Student: The target is a bacteriocin immunity protein from Lactobacillus.

Target sequence: MQWAIFSNFLQKNRQESDRARTQQILKNFYASFFSDIYNERNISRYKPLRDAIALVLGRFDSGDHPMEYAAKLALYLPAKASLNRLRFTKEQQGWLKELSRLTRQVSLNFVYLSPLDSISQFSL

Starting binder: SLLDEEFEREVFEFAVEFFRERVEKYGLSDEEARKQVREFLEFFRELFGDLDLDIDEMVERIMERLQ

Backbone model:
């Protein structure tokens, strides 16, 4: 077995594992907004965040730069939560921390591509 | 650590571009922008725990970049 072939195999497996784990975190995060702590009085304040997660999950389904959009999401979610005075559960906070770790090495040029304060950055 | 420094830099650069958009979109005064930047940084520090963020310094650096 050539070392170059084996090394490429291991690297591909790690990248596929990171992508799959990121997708699972986002699925869990999205689903958490349907838990009993959300009701008709409060859910509308969280809807922009939930919808942003759903759009990025769509990027995972299509294979269109999913990790890049996840990296943008990792900064967007806490930024919008701060501005709207929203709280995250401890479980949601844990998912945000892991999302940030998994996406830390994504290109900064893509991550900072405007718009940053609009959900439209995740459309298309 | 080096990882914390990289993340702090990432948060700083994001905040500059994010608040530049907000100032333009909503016509924020310097006072309004400064307050929102501080609250944003405090939220990030609380959320990500023991990040060594110098909030006062970062607020001033971000506001400087917005000019």

All structures and binding effects here are computed predictions, not experimental findings.

The first edit is E21K. Binder E21 rests against target P115 and L116 and hydrogen-bonds to the backbone of L116 and D117. What happens?

Tutor: The edit is predicted to be damaging, so the starting binder remains the current lead. K21 meets target L124 instead, while binder F14 and F18 lose target L116. In this pose, glutamate probably helps hold that stretch of target close.

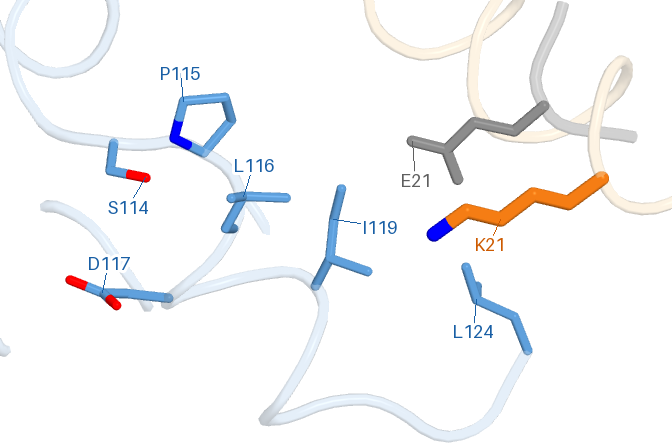
E21K near target S114 to D117 and L124, with the old side chain gray, the new one orange and target residues blue. Throughout, dashed lines are the polar contacts of just the one model drawn; the description keeps to bonds found in a majority of the models.

Student: What about R22S/E39N? Binder R22 touches target L83 and forms a salt bridge with D117; binder E39 pairs with target R85.

Tutor: This design is inferior by the score and is dropped. S22 keeps target L83 and hydrogen-bonds to D117, while N39 only grazes target S82. Losing salt bridges may matter, but neither edit can be blamed alone.

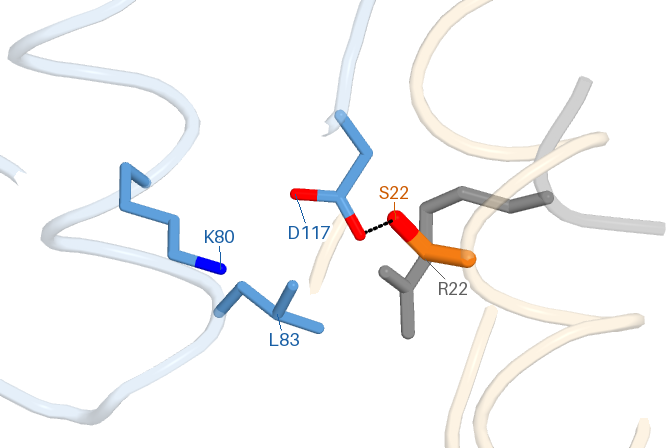
R22S beside target K80, L83 and D117.

Student: In the binder's second helix, F43 lies against target P78, A81, S82 and F88. How does F43L fare?

Tutor: It is predicted to be damaging, so F43 stays. Leucine keeps the other partners but loses target F88, suggesting that the larger aromatic ring is needed to span this patch.

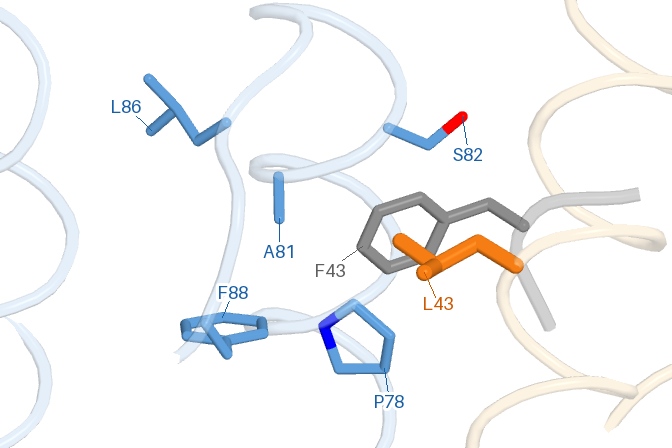
F43L among target P78, A81, S82, L86 and F88.

Student: And E13Q/F19K, in the first helix? E13 only brushes target Y112, and F19 hardly reaches target L83.

Tutor: The design is far inferior by the score and is discarded. No reliable pose emerges, so contacts cannot explain it. One possibility is that a charge replacing F19 disturbs the binder's own hydrophobic core, though the edits are not separated.

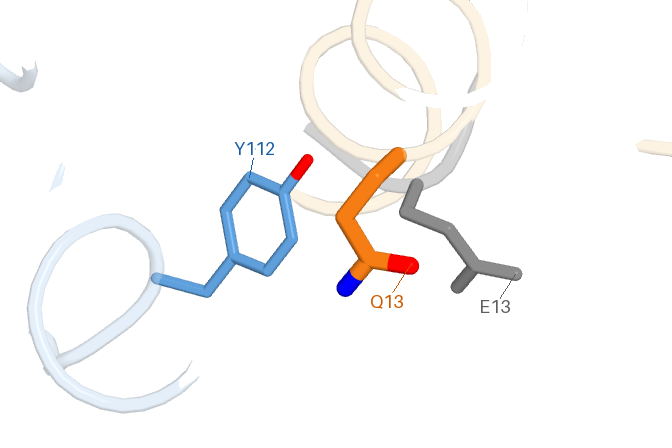
E13Q near target Y112, with the variant laid onto the earlier design's pose.

Student: L47V shortens a side chain that touches target Q93 and L96. Does that matter?

Tutor: It is predicted to be tolerated, with no gain, so the current lead keeps L47. Valine loses target Q93 but retains L96, which may be the more useful, hydrophobic contact.

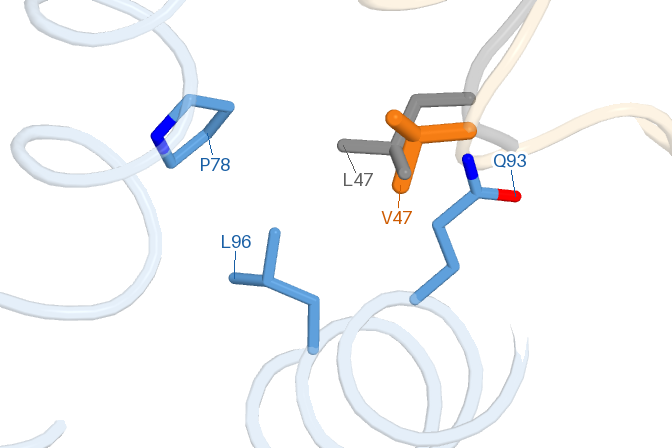
L47V beside target P78, Q93 and L96.

Student: Binder F14 nestles among target L75, A79, Y112 and L116. What does F14M do?

Tutor: It is predicted to be severely damaging, and F14 stays. The binder can no longer be placed with confidence. Methionine is also hydrophobic, so the ring's broad, rigid shape is probably what this surface requires.

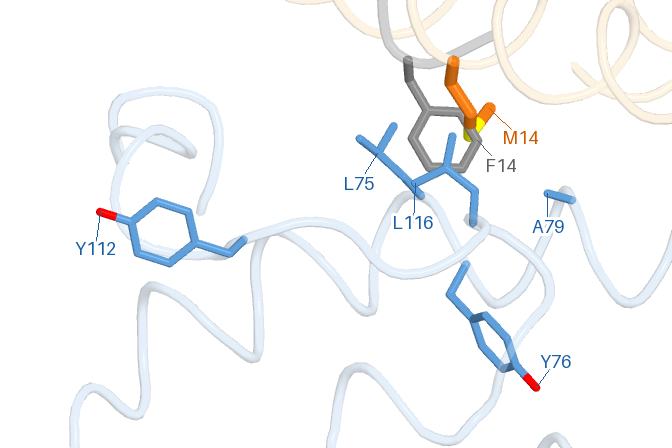
F14M among target L75, Y76, A79, Y112 and L116.

Student: What about E24V, at a first-helix position with no lasting target contact?

Tutor: That design is superior by the score and becomes the current lead. V24 makes no consistent contact either, so the interface does not explain the gain.

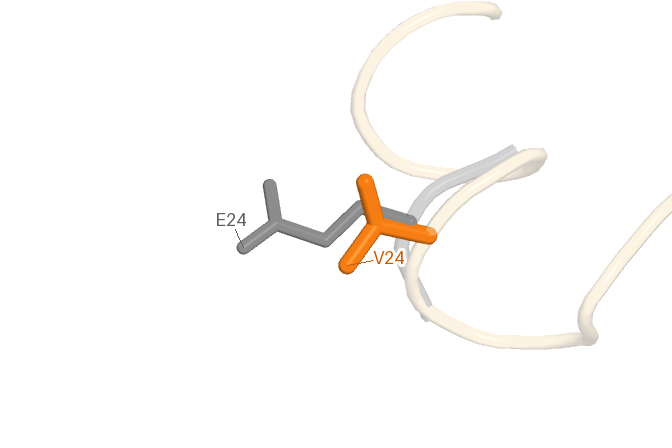
E24V, with no target residue close enough to draw.

Student: Next is Q36A/E39G, in the second helix. Q36 leans on target L83, while E39 has its salt bridge to target R85 and a backbone hydrogen bond with S82.

Tutor: The pair is predicted to be advantageous and joins E24V in the current lead. A36 keeps target L83 and gains a backbone hydrogen bond with S82, which G39 only skims. The pose shifts: binder D4 pairs with target R104, and binder F14 trades target L116 for Y76. Smaller side chains may let the helix settle differently, outweighing the lost salt bridge.

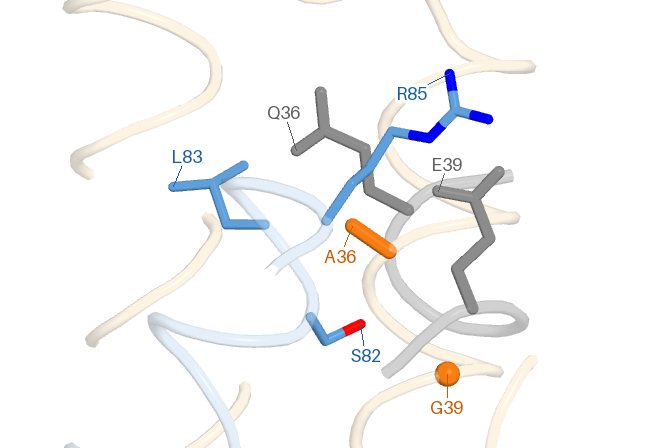
Q36A/E39G beside target S82, L83 and R85.

Student: How about E17R/F48A? E17 now touches and hydrogen-bonds to target Y112, and F48 lies against target S100 and R104.

Tutor: Superior by the score, this design becomes the current lead. R17 still touches target Y112, without the hydrogen bond, and A48 scarcely reaches the old partners of F48. Binder F40 gains target L75, so shedding bulk may improve packing nearby, but the credit belongs to the pair.

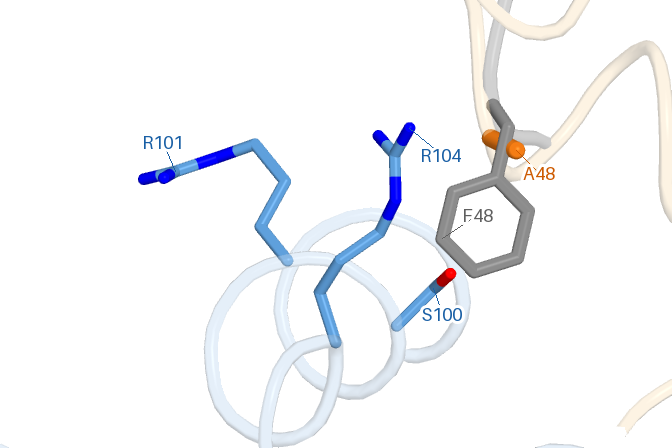
F48A near target S100, R101 and R104.

Student: Binder E10 touches target L108 and hydrogen-bonds to its backbone; binder Y26 rests on target L83. What comes of E10K/Y26K?

Tutor: The pair is predicted to be tolerated, leaving the current lead unchanged. K10 keeps target L108 and hydrogen-bonds to the backbone of T103, R104 and V106. K26 keeps target L83 but sits near the like charge of K80. Gains and losses may cancel.

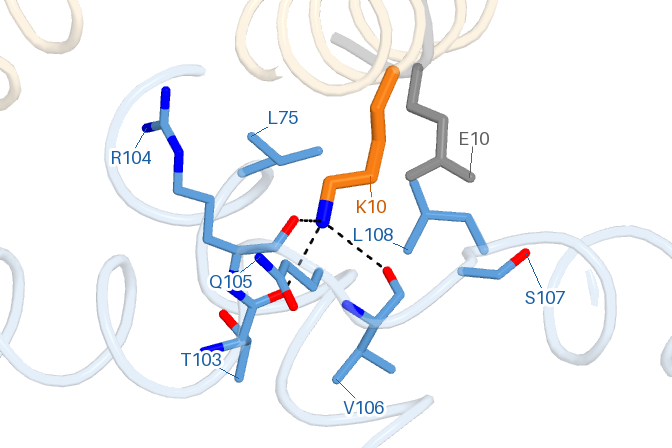
E10K near target L75 and T103 to L108.

Student: And R17E/Y26K, where R17 touches target Y112 and Y26 touches target L83?

Tutor: It is level by the score and is not kept. Both new residues retain those partners, so charge at binder position 17 seems unimportant. That hints, without proof, that F48A drove the earlier gain.

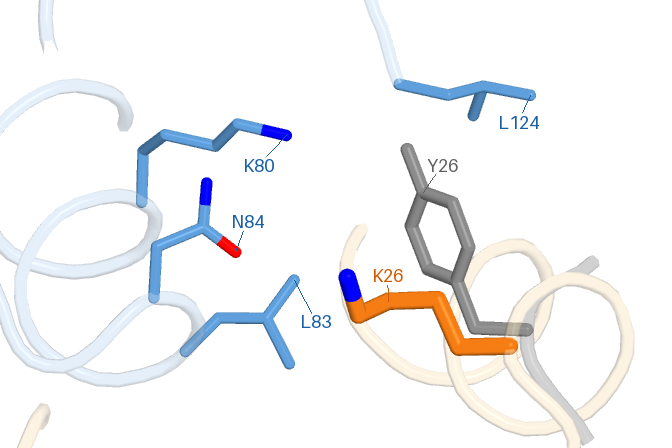
Y26K beside target K80, L83, N84 and L124.

Student: In K35R/E64R, K35 just grazes target S82, while E64, in the third helix, has no regular partner. Any effect?

Tutor: These edits are predicted to be tolerated, and the current lead stands. R35 hydrogen-bonds to the backbone of target S82 and L83 and lies against R85, whose positive charge may offset the benefit. R64 finds no steady contact.

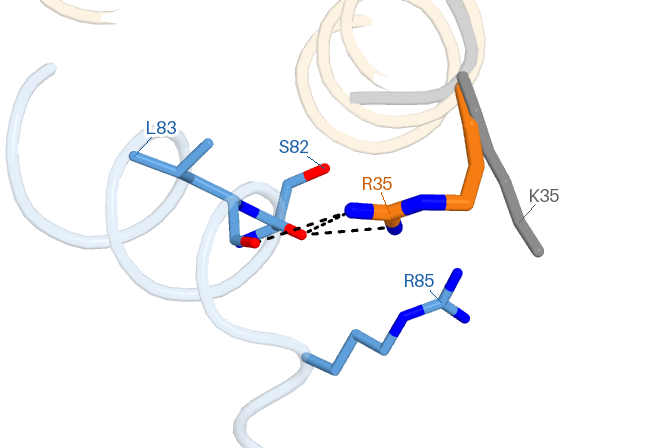
K35R beside target S82, L83 and R85.

Student: What does E10K do alone, given the hydrogen bond from E10 to target L108?

Tutor: The design ties with the current lead, so E10 stays. Lysine again bonds to the backbone of target T103, R104 and V106. Backbone offers both donors and acceptors, which may be why either charge fits.

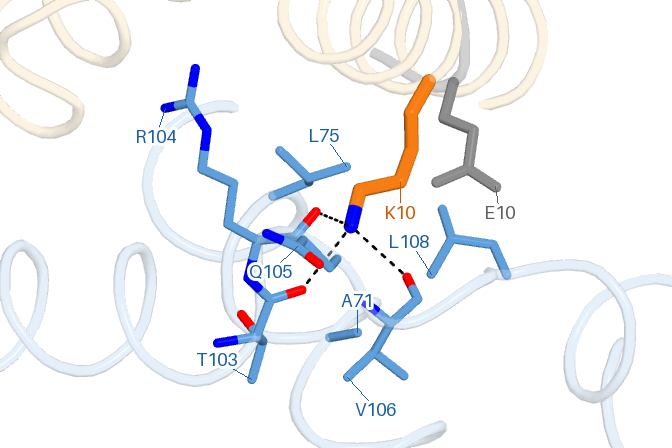
E10K with target A71, L75, T103 to V106 and L108.

Student: And E10K/L51I? Besides E10 at target L108, it changes a binder loop residue that lightly touches target R104.

Tutor: This pair is predicted to be tolerated but is not carried forward. K10 repeats its backbone bonds, and I51 remains at the fringe of target R104, apparently adding little.

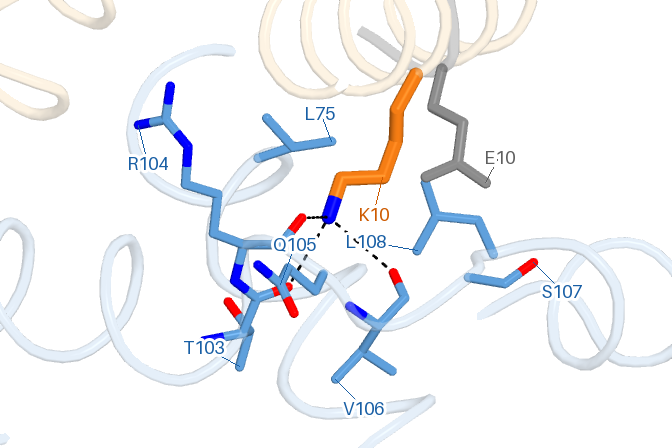
E10K alongside target L75 and T103 to L108.

Student: What about L3V/E21K? L3 only brushes target Q105, and E21 now hardly reaches target S123.

Tutor: The design is neither superior nor inferior by the score, so the current lead holds. Both new residues keep those faint contacts. E21K probably costs less here because E21 has already lost the backbone bonds it made in the starting pose.

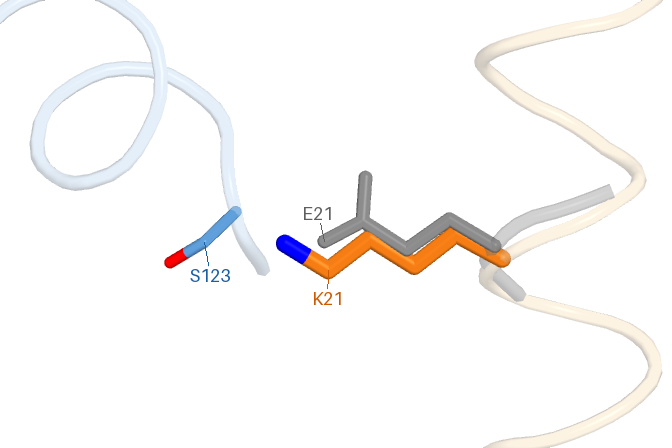
E21K near target S123.

Student: Binder R17 touches target Y112, and binder F18 sits among target Y76, A79, K80 and L83. How does R17F/F18Y fare?

Tutor: It is predicted to be damaging and is set aside. F17 leaves target Y112 and merely skims Q121, while Y18 loses target K80. Either the lost Y112 contact or a hydroxyl in a largely hydrophobic patch could be responsible.

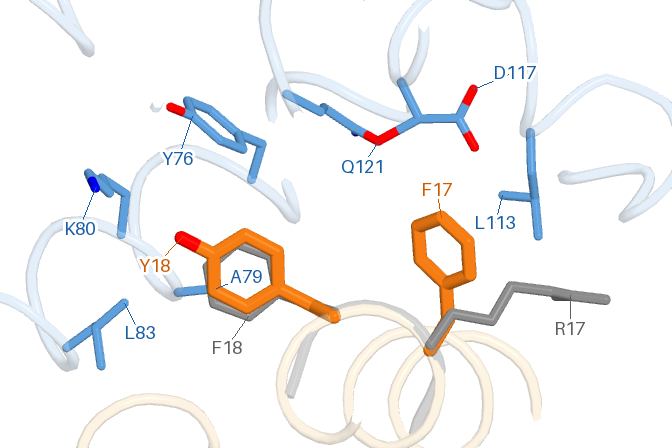
R17F/F18Y among target Y76, A79, K80, L83 and Q121.

Student: Which design is best overall?

Tutor: The one carrying E17R/E24V/Q36A/E39G/F48A. It is far superior to the start by the score, with a confidently predicted interface.

Final binder: SLLDEEFEREVFEFAVRFFRERVVKYGLSDEEARKAVRGFLEFFRELAGDLDLDIDEMVERIMERLQ

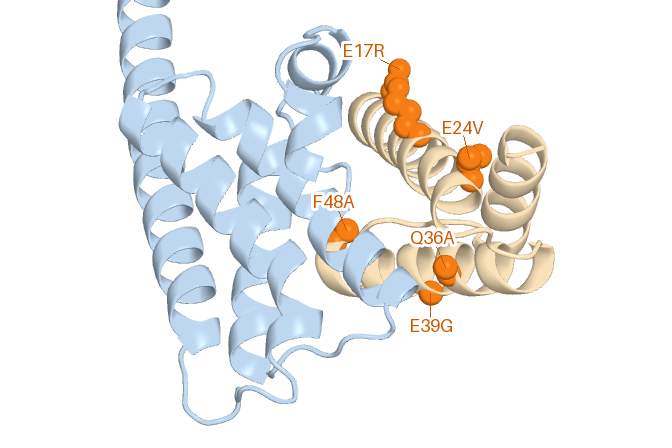
The final complex, with the target pale blue, the binder pale orange and side chains that differ from the start as orange spheres.

Student: What does this target want from a binder?

Tutor: The predictions favor hydrophobic packing along the target helix from L75 to L83. Phenylalanine is preferred to methionine at binder position 14 and to leucine at 43. Binder F18, F40 and F44 extend that surface, though none is tested alone, and position 47 accepts leucine or valine against target L96.

Small residues at binder positions 36, 39 and 48 are favored, on the evidence of paired edits. Around the edge, binder D4 and D50 form salt bridges with target R104, and binder R22 and K25 hydrogen-bond to target backbone at S123. Binder positions 10 and 17 appear to accept either charge.

The predictions argue against giving up the rings of F14 or F43, and against the combinations E13Q/F19K, R22S/E39N and R17F/F18Y.